# Antibody Fv variants against an H-NS histone family protein

Target, an H-NS histone family protein from Xanthomonadales: MSIDFSSMTPKALQKLIAEATREQKRKKKRAPIAQVRAKLTRTARTEGYTIAELFGGAAPAATAATKTPRRRATKLTTTRKVAPKYRNPANHEQTWTGRGKAPLWFNALIESGKTREELLIPVQAG

Starting Fv, numbered sequentially along each chain: VH: EVQLVESGGGLVKPGGSLKLSCAASGFTFSKYHMSWVRQTPEKRLEWVAMIFKDGSRKYYPDSVKGRFTISRDNAKNTLYLQMSSLRSEDTAMYYCARISLTIPFAYWGQGTLVTVSS VL: DIQMTQSPASQSASLGESVTITCLASQTIESDLAWYQQKPGKSPQLLIYAADDLADGVPSRFSGSGSGTKFSFKISSLQAEDFVSYYCQQNYNRLYTFGGGTKLEIK

The two are predicted to dock like this:
Amino acid sequence: MSIDFSSMTPKALQKLIAEATREQKRKKKRAPIAQVRAKLTRTARTEGYTIAELFGGAAPAATAATKTPRRRATKLTTTRKVAPKYRNPANHEQTWTGRGKAPLWFNALIESGKTREELLIPVQAG
Amino acid sequence: EVQLVESGGGLVKPGGSLKLSCAASGFTFSKYHMSWVRQTPEKRLEWVAMIFKDGSRKYYPDSVKGRFTISRDNAKNTLYLQMSSLRSEDTAMYYCARISLTIPFAYWGQGTLVTVSS
Amino acid sequence: DIQMTQSPASQSASLGESVTITCLASQTIESDLAWYQQKPGKSPQLLIYAADDLADGVPSRFSGSGSGTKFSFKISSLQAEDFVSYYCQQNYNRLYTFGGGTKLEIK
């Protein structure tokens, strides 16, 4: 799971750094400006503002116009927190909702032969 | 480099038996789970067996359970598929594959053809 | 068994276009879906795993999305070598199943 830097030759380390740098650049690739503009407009309207109110003739401080700069999930997404579905039996602090990328601890346990059923958290009253 | 070379395919009559082999090289065989996948003449892909790296667990779909047995010899870096009670629908190209439970069939062999015909 | 229904069975497109292939699972498989490419006379090659993770060395014009029961595979800016067959496959349980395949043909 973790990369063992101490066992790598200098050439192998150099290659790893180059590959990681290329991947970091790829992940920083920006969405098309029209897409971003549409997303921001919808977000602003969800909060009760127009883009003109936030950016048009307003001072630059309008870019942080919400009192909470944290984007609320748009009204198109639920605001409900998703409860964890799985946990590591050896470390109950390691949990996963079952959504998105599986954590490394989950994949390691599955790879070792555990089943998903063995990793399920019992349903609890909320 | 990972290499998987299947052998043992051929023509066999219905009800007959055949044992496939897969020679593995370019990786530590005993550290990986292994699988057999077949491709029918209609180009459908069908998984047929999987075995854990230490041989402790084996899995089969219902279509072959009781007729096929996957096994491995980690000292010889070889995966096997013992097929019995063969049927015409078992006619396919049989591929050996290296697998993990979370990243599936990443490496495949070239395949060995099994034809079940009267 | 978890059935994987892949559509379309065949698709025509021109160089430089984009295509999308769909797989439906008969029950949730969370994100445990892979996509394979198979060139004529060759064994399948893994392109995408975990619904949207590109395998090493796979060009970024390939992408995957979806979770639960509906999954999509997209090829942007089709190249000549992309007009081959594609398969989805679930690995949610240890009883793997494949979609029926999609043959992509040049228009």

All structures and outcomes here are computed, and none has been checked by experiment.

## The heavy-chain loops and their light-chain neighbors

The first variant, heavy S56D + I99L, changes CDR-H2 and CDR-H3. The starting design has no reliable pose, so neither old residue has assignable contacts. The pair is predicted to be helpful, and the variant becomes the incumbent. Heavy Asp56 makes no persistent contact and heavy Leu99 only grazes target Glu111, so their contacts do not explain the gain.

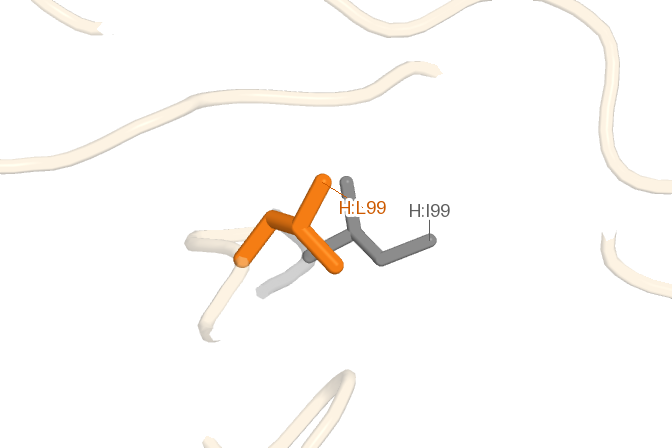
Heavy I99L, with no target residue close enough to draw; close-ups show the old side chain in gray, the new in orange and target residues in blue. In every panel, a dashed line is a polar contact in that particular model; some don't hold up in repeat predictions, and the text doesn't count them.

Light R94L replaces a CDR-L3 arginine that hydrogen-bonds to the backbone of target Gly113 and Lys114. The mutation is predicted to be very harmful and is discarded. No dependable pose remains, probably because a leucine side chain cannot donate hydrogen bonds to the carbonyls of this loop.

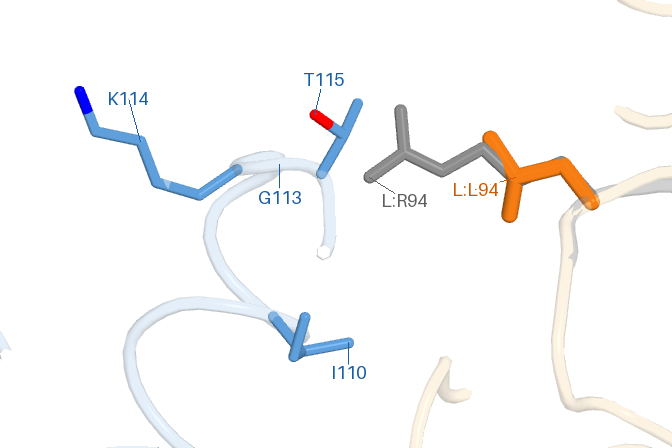
Light R94L overlaid with target Ile110, Gly113, Lys114 and Thr115.

Heavy T102L + light E30L alters both chains. Heavy Thr102 rests against target Asn107 and Ile110. Light Glu30 forms salt bridges with target Lys85 and Arg116, and both packs against and hydrogen-bonds to target Tyr86. Together the mutations are predicted to be harmful, and the incumbent stays. The variant cannot be placed with confidence. Losing an acid between basic residues is a plausible cause, although the heavy mutation may contribute.

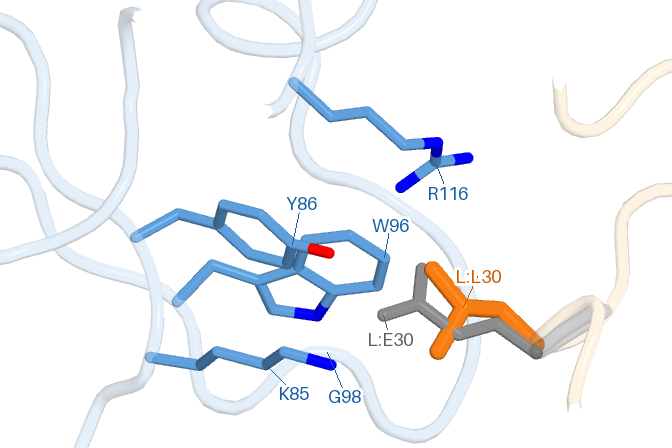
Light E30L overlaid with target Lys85, Tyr86, Trp96, Gly98 and Arg116.

Heavy R57S + light E30Y exchanges the same glutamate for an aromatic residue and shortens heavy Arg57, which hydrogen-bonds to the backbone of target Gly113. This combination is predicted to be very harmful and is dropped. Its pose is uncertain. Tyrosine cannot form salt bridges and serine probably cannot reach the backbone, so either loss could be responsible.

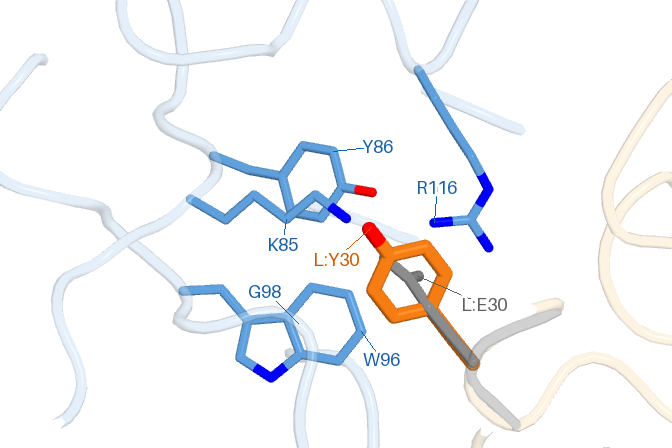
Light E30Y overlaid with target Lys85, Tyr86, Trp96, Gly98 and Arg116.

Heavy F52L removes a CDR-H2 ring that lies against target Gly113. The change is predicted to be helpful and joins the incumbent. Leucine only brushes the glycine, while heavy Thr102 gains a hydrogen bond to target Glu111. The smaller side chain may let CDR-H3 settle more favorably against the target helix.

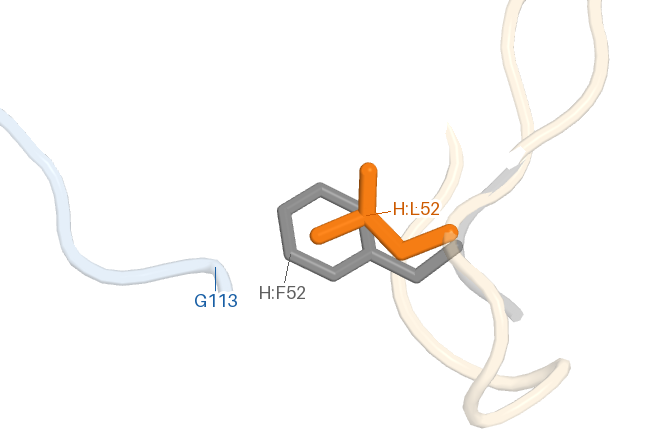
Heavy F52L overlaid with target Gly113.

## CDR-L2, CDR-L3 and the heavy-chain rim

In light D53N + Y92D, the first mutation neutralizes an aspartate paired with target Lys101. The second replaces a tyrosine that packs against target Arg116 and hydrogen-bonds to it through its own backbone. The variant is predicted to be strongly harmful and is set aside. No credible pose emerges. An acid near arginine might seem attractive, but the pair gives up a salt bridge and a broad packing surface, and either may matter more.

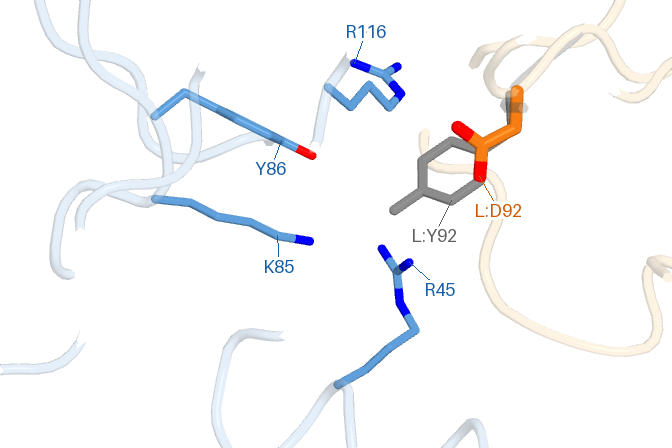
Light Y92D overlaid with target Arg45, Lys85, Tyr86 and Arg116.

Light R94T puts a small polar residue in place of the arginine that binds the backbone of target Gly113 and Lys114. It is predicted to be very harmful, so arginine stays. As with leucine, the complex is left without a reliable pose. Polarity alone seems insufficient: the site probably needs arginine's reach as well as its hydrogen-bond donors.

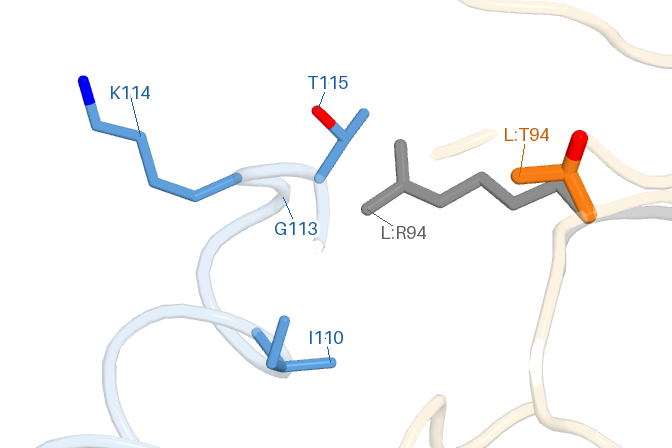
Light R94T overlaid with target Ile110, Gly113, Lys114 and Thr115.

Heavy L52H + light D32N changes the leucine that skims target Gly113 and the aspartate that forms a salt bridge with target Arg116. The prediction is that the pair is highly harmful, and neither mutation is kept. The placement becomes uncertain. Restoring a ring at heavy 52 could crowd the target loop, or asparagine could fit poorly beside Arg116; the variant does not separate these possibilities.

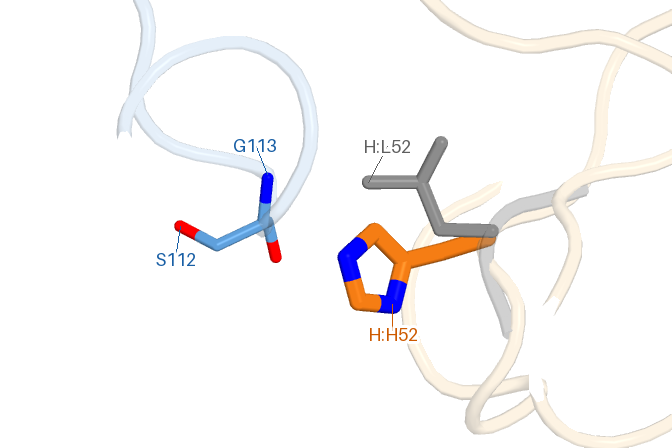
Heavy L52H overlaid with target Ser112 and Gly113.

## CDR-H3 and the helix around target Glu111

Heavy Leu101 packs against target Ile110 and Glu111, and its backbone hydrogen-bonds to the glutamate. Heavy L101V + light Y92K shortens it and replaces the tyrosine lying on target Arg116. The variant is predicted to be very harmful and is rejected. It has no trustworthy pose. Valine may cover the helix less well, and lysine would bring a positive charge next to the arginine.

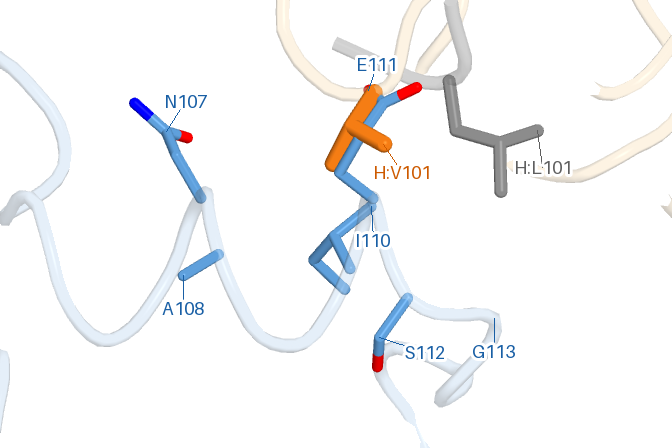
Heavy L101V overlaid with target Asn107, Ala108, Ile110, Glu111, Ser112 and Gly113.

Heavy L101Y + light D53P instead enlarges that helix-facing leucine, and removes an acidic partner of target Lys101. This too is predicted to be very harmful, leaving the incumbent unchanged. The model finds no convincing placement. Tyrosine may be too bulky, while proline both loses the salt bridge and constrains the CDR-L2 backbone.

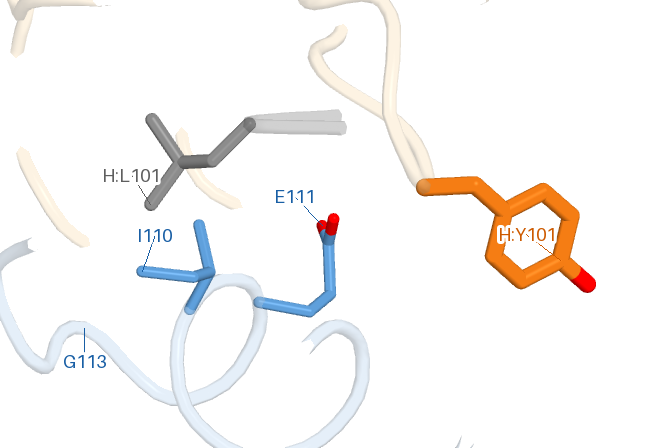
Heavy L101Y overlaid with target Ile110, Glu111 and Gly113.

Heavy S100D + light S31G replaces a serine hydrogen-bonded to target Glu111 and another that only just reaches target Gly100. The mutations are jointly predicted to be strongly harmful and are not retained. The pose is no longer well defined. The likelier cause is a hydrogen-bond donor becoming an acid that repels the glutamate, though glycine could also loosen CDR-L1.

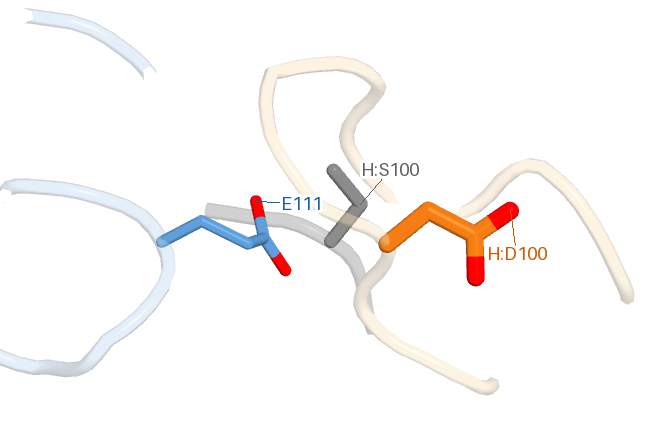
Heavy S100D overlaid with target Glu111.

In the incumbent, heavy Arg57 lies against target Gly113 and bonds to its backbone, while heavy Leu99 has marginal contact with target Glu111. Heavy R57A + L99R is predicted to be very harmful and is abandoned. No reliable pose results. Any attraction between the new arginine and Glu111 apparently fails to offset the lost Gly113 contact or the difficulty of fitting a long, charged residue at heavy 99.

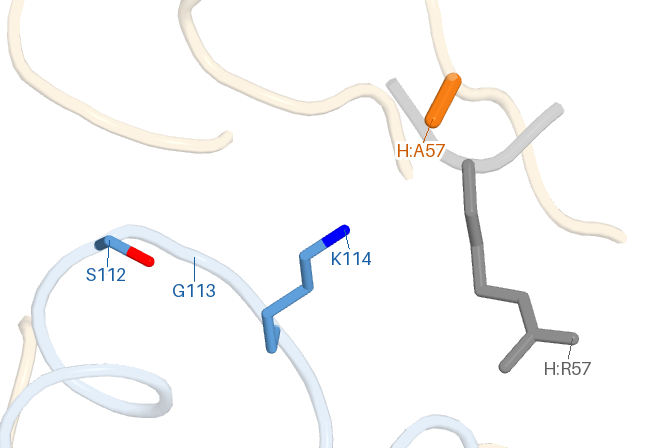
Heavy R57A with target Ser112, Gly113 and Lys114.

## The surfaces facing target Arg116 and Glu111

Light S31R + D32S changes the serine at the edge of target Gly100 and the aspartate paired with target Arg116. The pair is predicted to be helpful and yields a new incumbent. The pose shifts: light Arg31 packs against Gly100 despite the nearby positive charge of target Lys101, and light Ser32 hydrogen-bonds to Arg116. Added packing may outweigh the less favorable charges, but neither mutation can be credited alone. A salt bridge at light 32 appears dispensable in this setting.

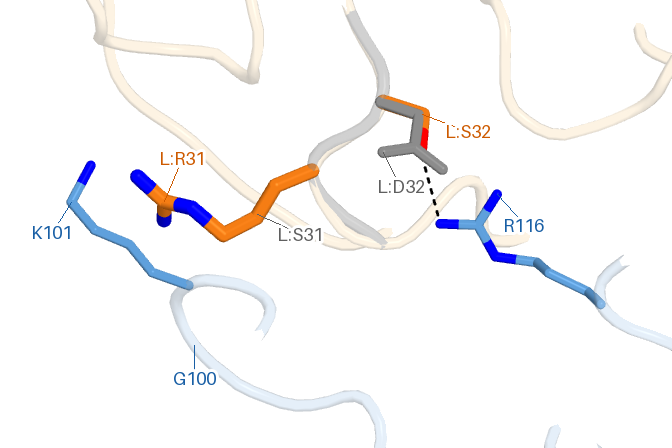
Light S31R + D32S overlaid with target Gly100, Lys101 and Arg116.

Light S32L replaces the serine now hydrogen-bonded to target Arg116. The mutation is predicted to be very harmful, and serine is kept. Leucine makes only glancing contact with the arginine, and light Tyr92 loses its backbone hydrogen bond to it. The larger, nonpolar side chain probably disturbs how Arg116 sits among the light-chain loops.

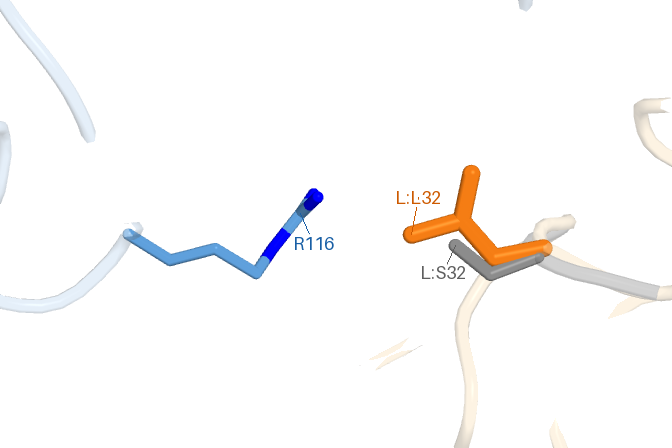
Light S32L overlaid with target Arg116.

Heavy Thr102 packs against target Asn107 and Ile110 and binds target Glu111 through side chain and backbone, while light Tyr92 supports target Arg116. Heavy T102R + light Y92V is predicted to be highly harmful and is discarded. The variant lacks a dependable pose. Arginine may be too large for the snug threonine site, and valine offers much less packing surface than tyrosine.

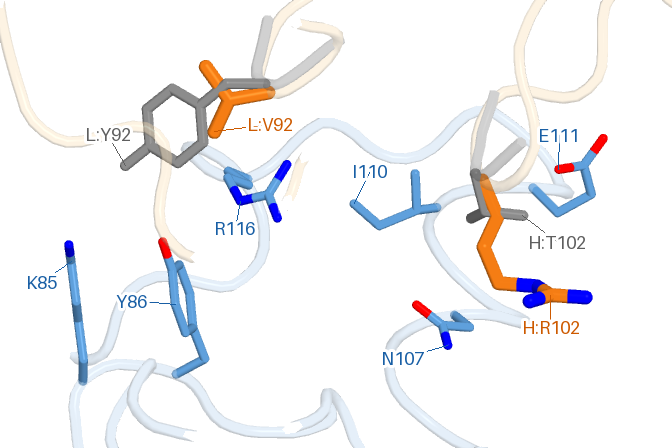
Heavy T102R + light Y92V overlaid with target Lys85, Tyr86, Asn107, Ile110, Glu111 and Arg116.

Heavy L101T changes only the leucine that covers target Ile110 and Glu111. It is predicted to be very harmful, so the incumbent stands. In a shifted pose, threonine keeps the packing and backbone bond to Glu111 but no longer packs on Ile110. Heavy Ser100 loses its bond to Glu111, and heavy Thr102 loses its Ile110 packing and its backbone bond to Glu111. A new hydrogen bond from light Arg94 to the Ile110 backbone does not compensate. Leucine's shape probably holds this whole stretch of CDR-H3 in register.

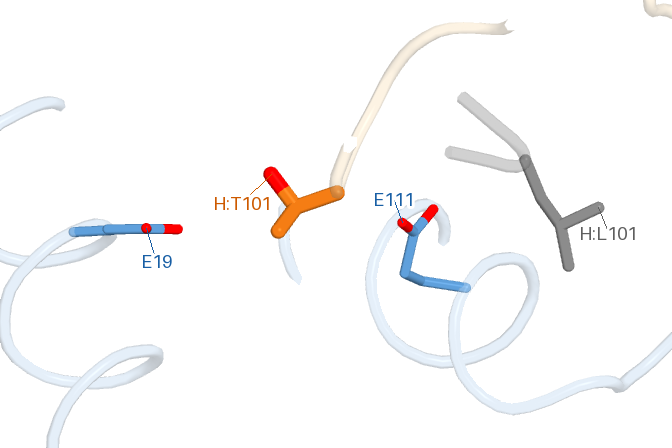
Heavy L101T overlaid with target Glu19 and Glu111.

Light S32T adds a methyl group to the serine that hydrogen-bonds to target Arg116. This is predicted to be harmless but brings no clear gain, and the incumbent is retained. The pose shifts, and threonine makes only faint contact with the arginine. The direct hydrogen bond therefore seems unnecessary, which suggests that leucine's cost comes from its bulk or nonpolar character.

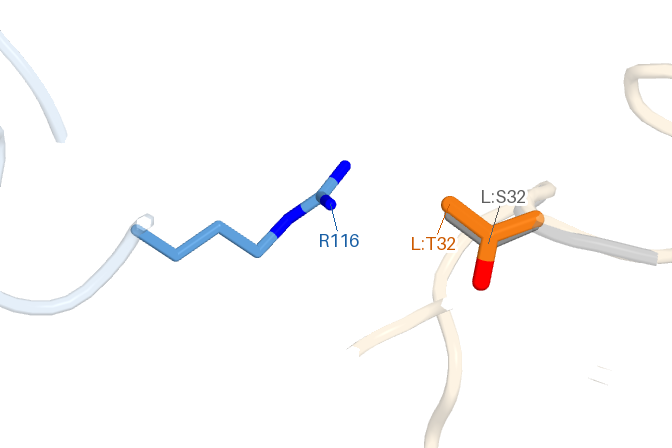
Light S32T overlaid with target Arg116.

## The assembled interface

The best design carries heavy F52L + S56D + I99L and light S31R + D32S. It is predicted to be much better than the start, with moderate confidence in its interface.

Its sequences are: VH: EVQLVESGGGLVKPGGSLKLSCAASGFTFSKYHMSWVRQTPEKRLEWVAMILKDGDRKYYPDSVKGRFTISRDNAKNTLYLQMSSLRSEDTAMYYCARLSLTIPFAYWGQGTLVTVSS VL: DIQMTQSPASQSASLGESVTITCLASQTIERSLAWYQQKPGKSPQLLIYAADDLADGVPSRFSGSGSGTKFSFKISSLQAEDFVSYYCQQNYNRLYTFGGGTKLEIK

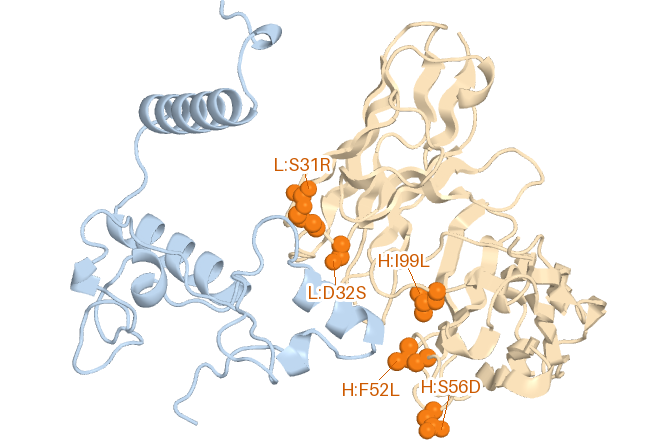
The whole final complex, with the target in pale blue, the binder in pale orange and side chains that differ from the start as orange spheres.

The predictions favor a binder that grips the target helix at Ile110 and Glu111 with leucine at heavy 101, flanked by small hydroxyl residues at heavy 100 and 102; heavy His33 adds a bond to the Glu111 backbone. The target loop at Gly113 and Lys114 suits long hydrogen-bond donors at light 94 and heavy 57, with leucine preferred over phenylalanine at heavy 52.

On the basic face, the models favor acids at light 30 for target Lys85 and Arg116, and at light 52 and 53 for target Lys101. Light Tyr92 and a small polar residue at light 32 accommodate Arg116, while light Arg31 covers target Gly100.

Single mutations give the firmest warnings: avoid leucine or threonine at light 94, threonine at heavy 101 and leucine at light 32. Paired mutations argue more tentatively against placing an acid beside target Glu111, removing the acids at light 30 and 53, or replacing heavy Arg57, heavy Thr102 or light Tyr92.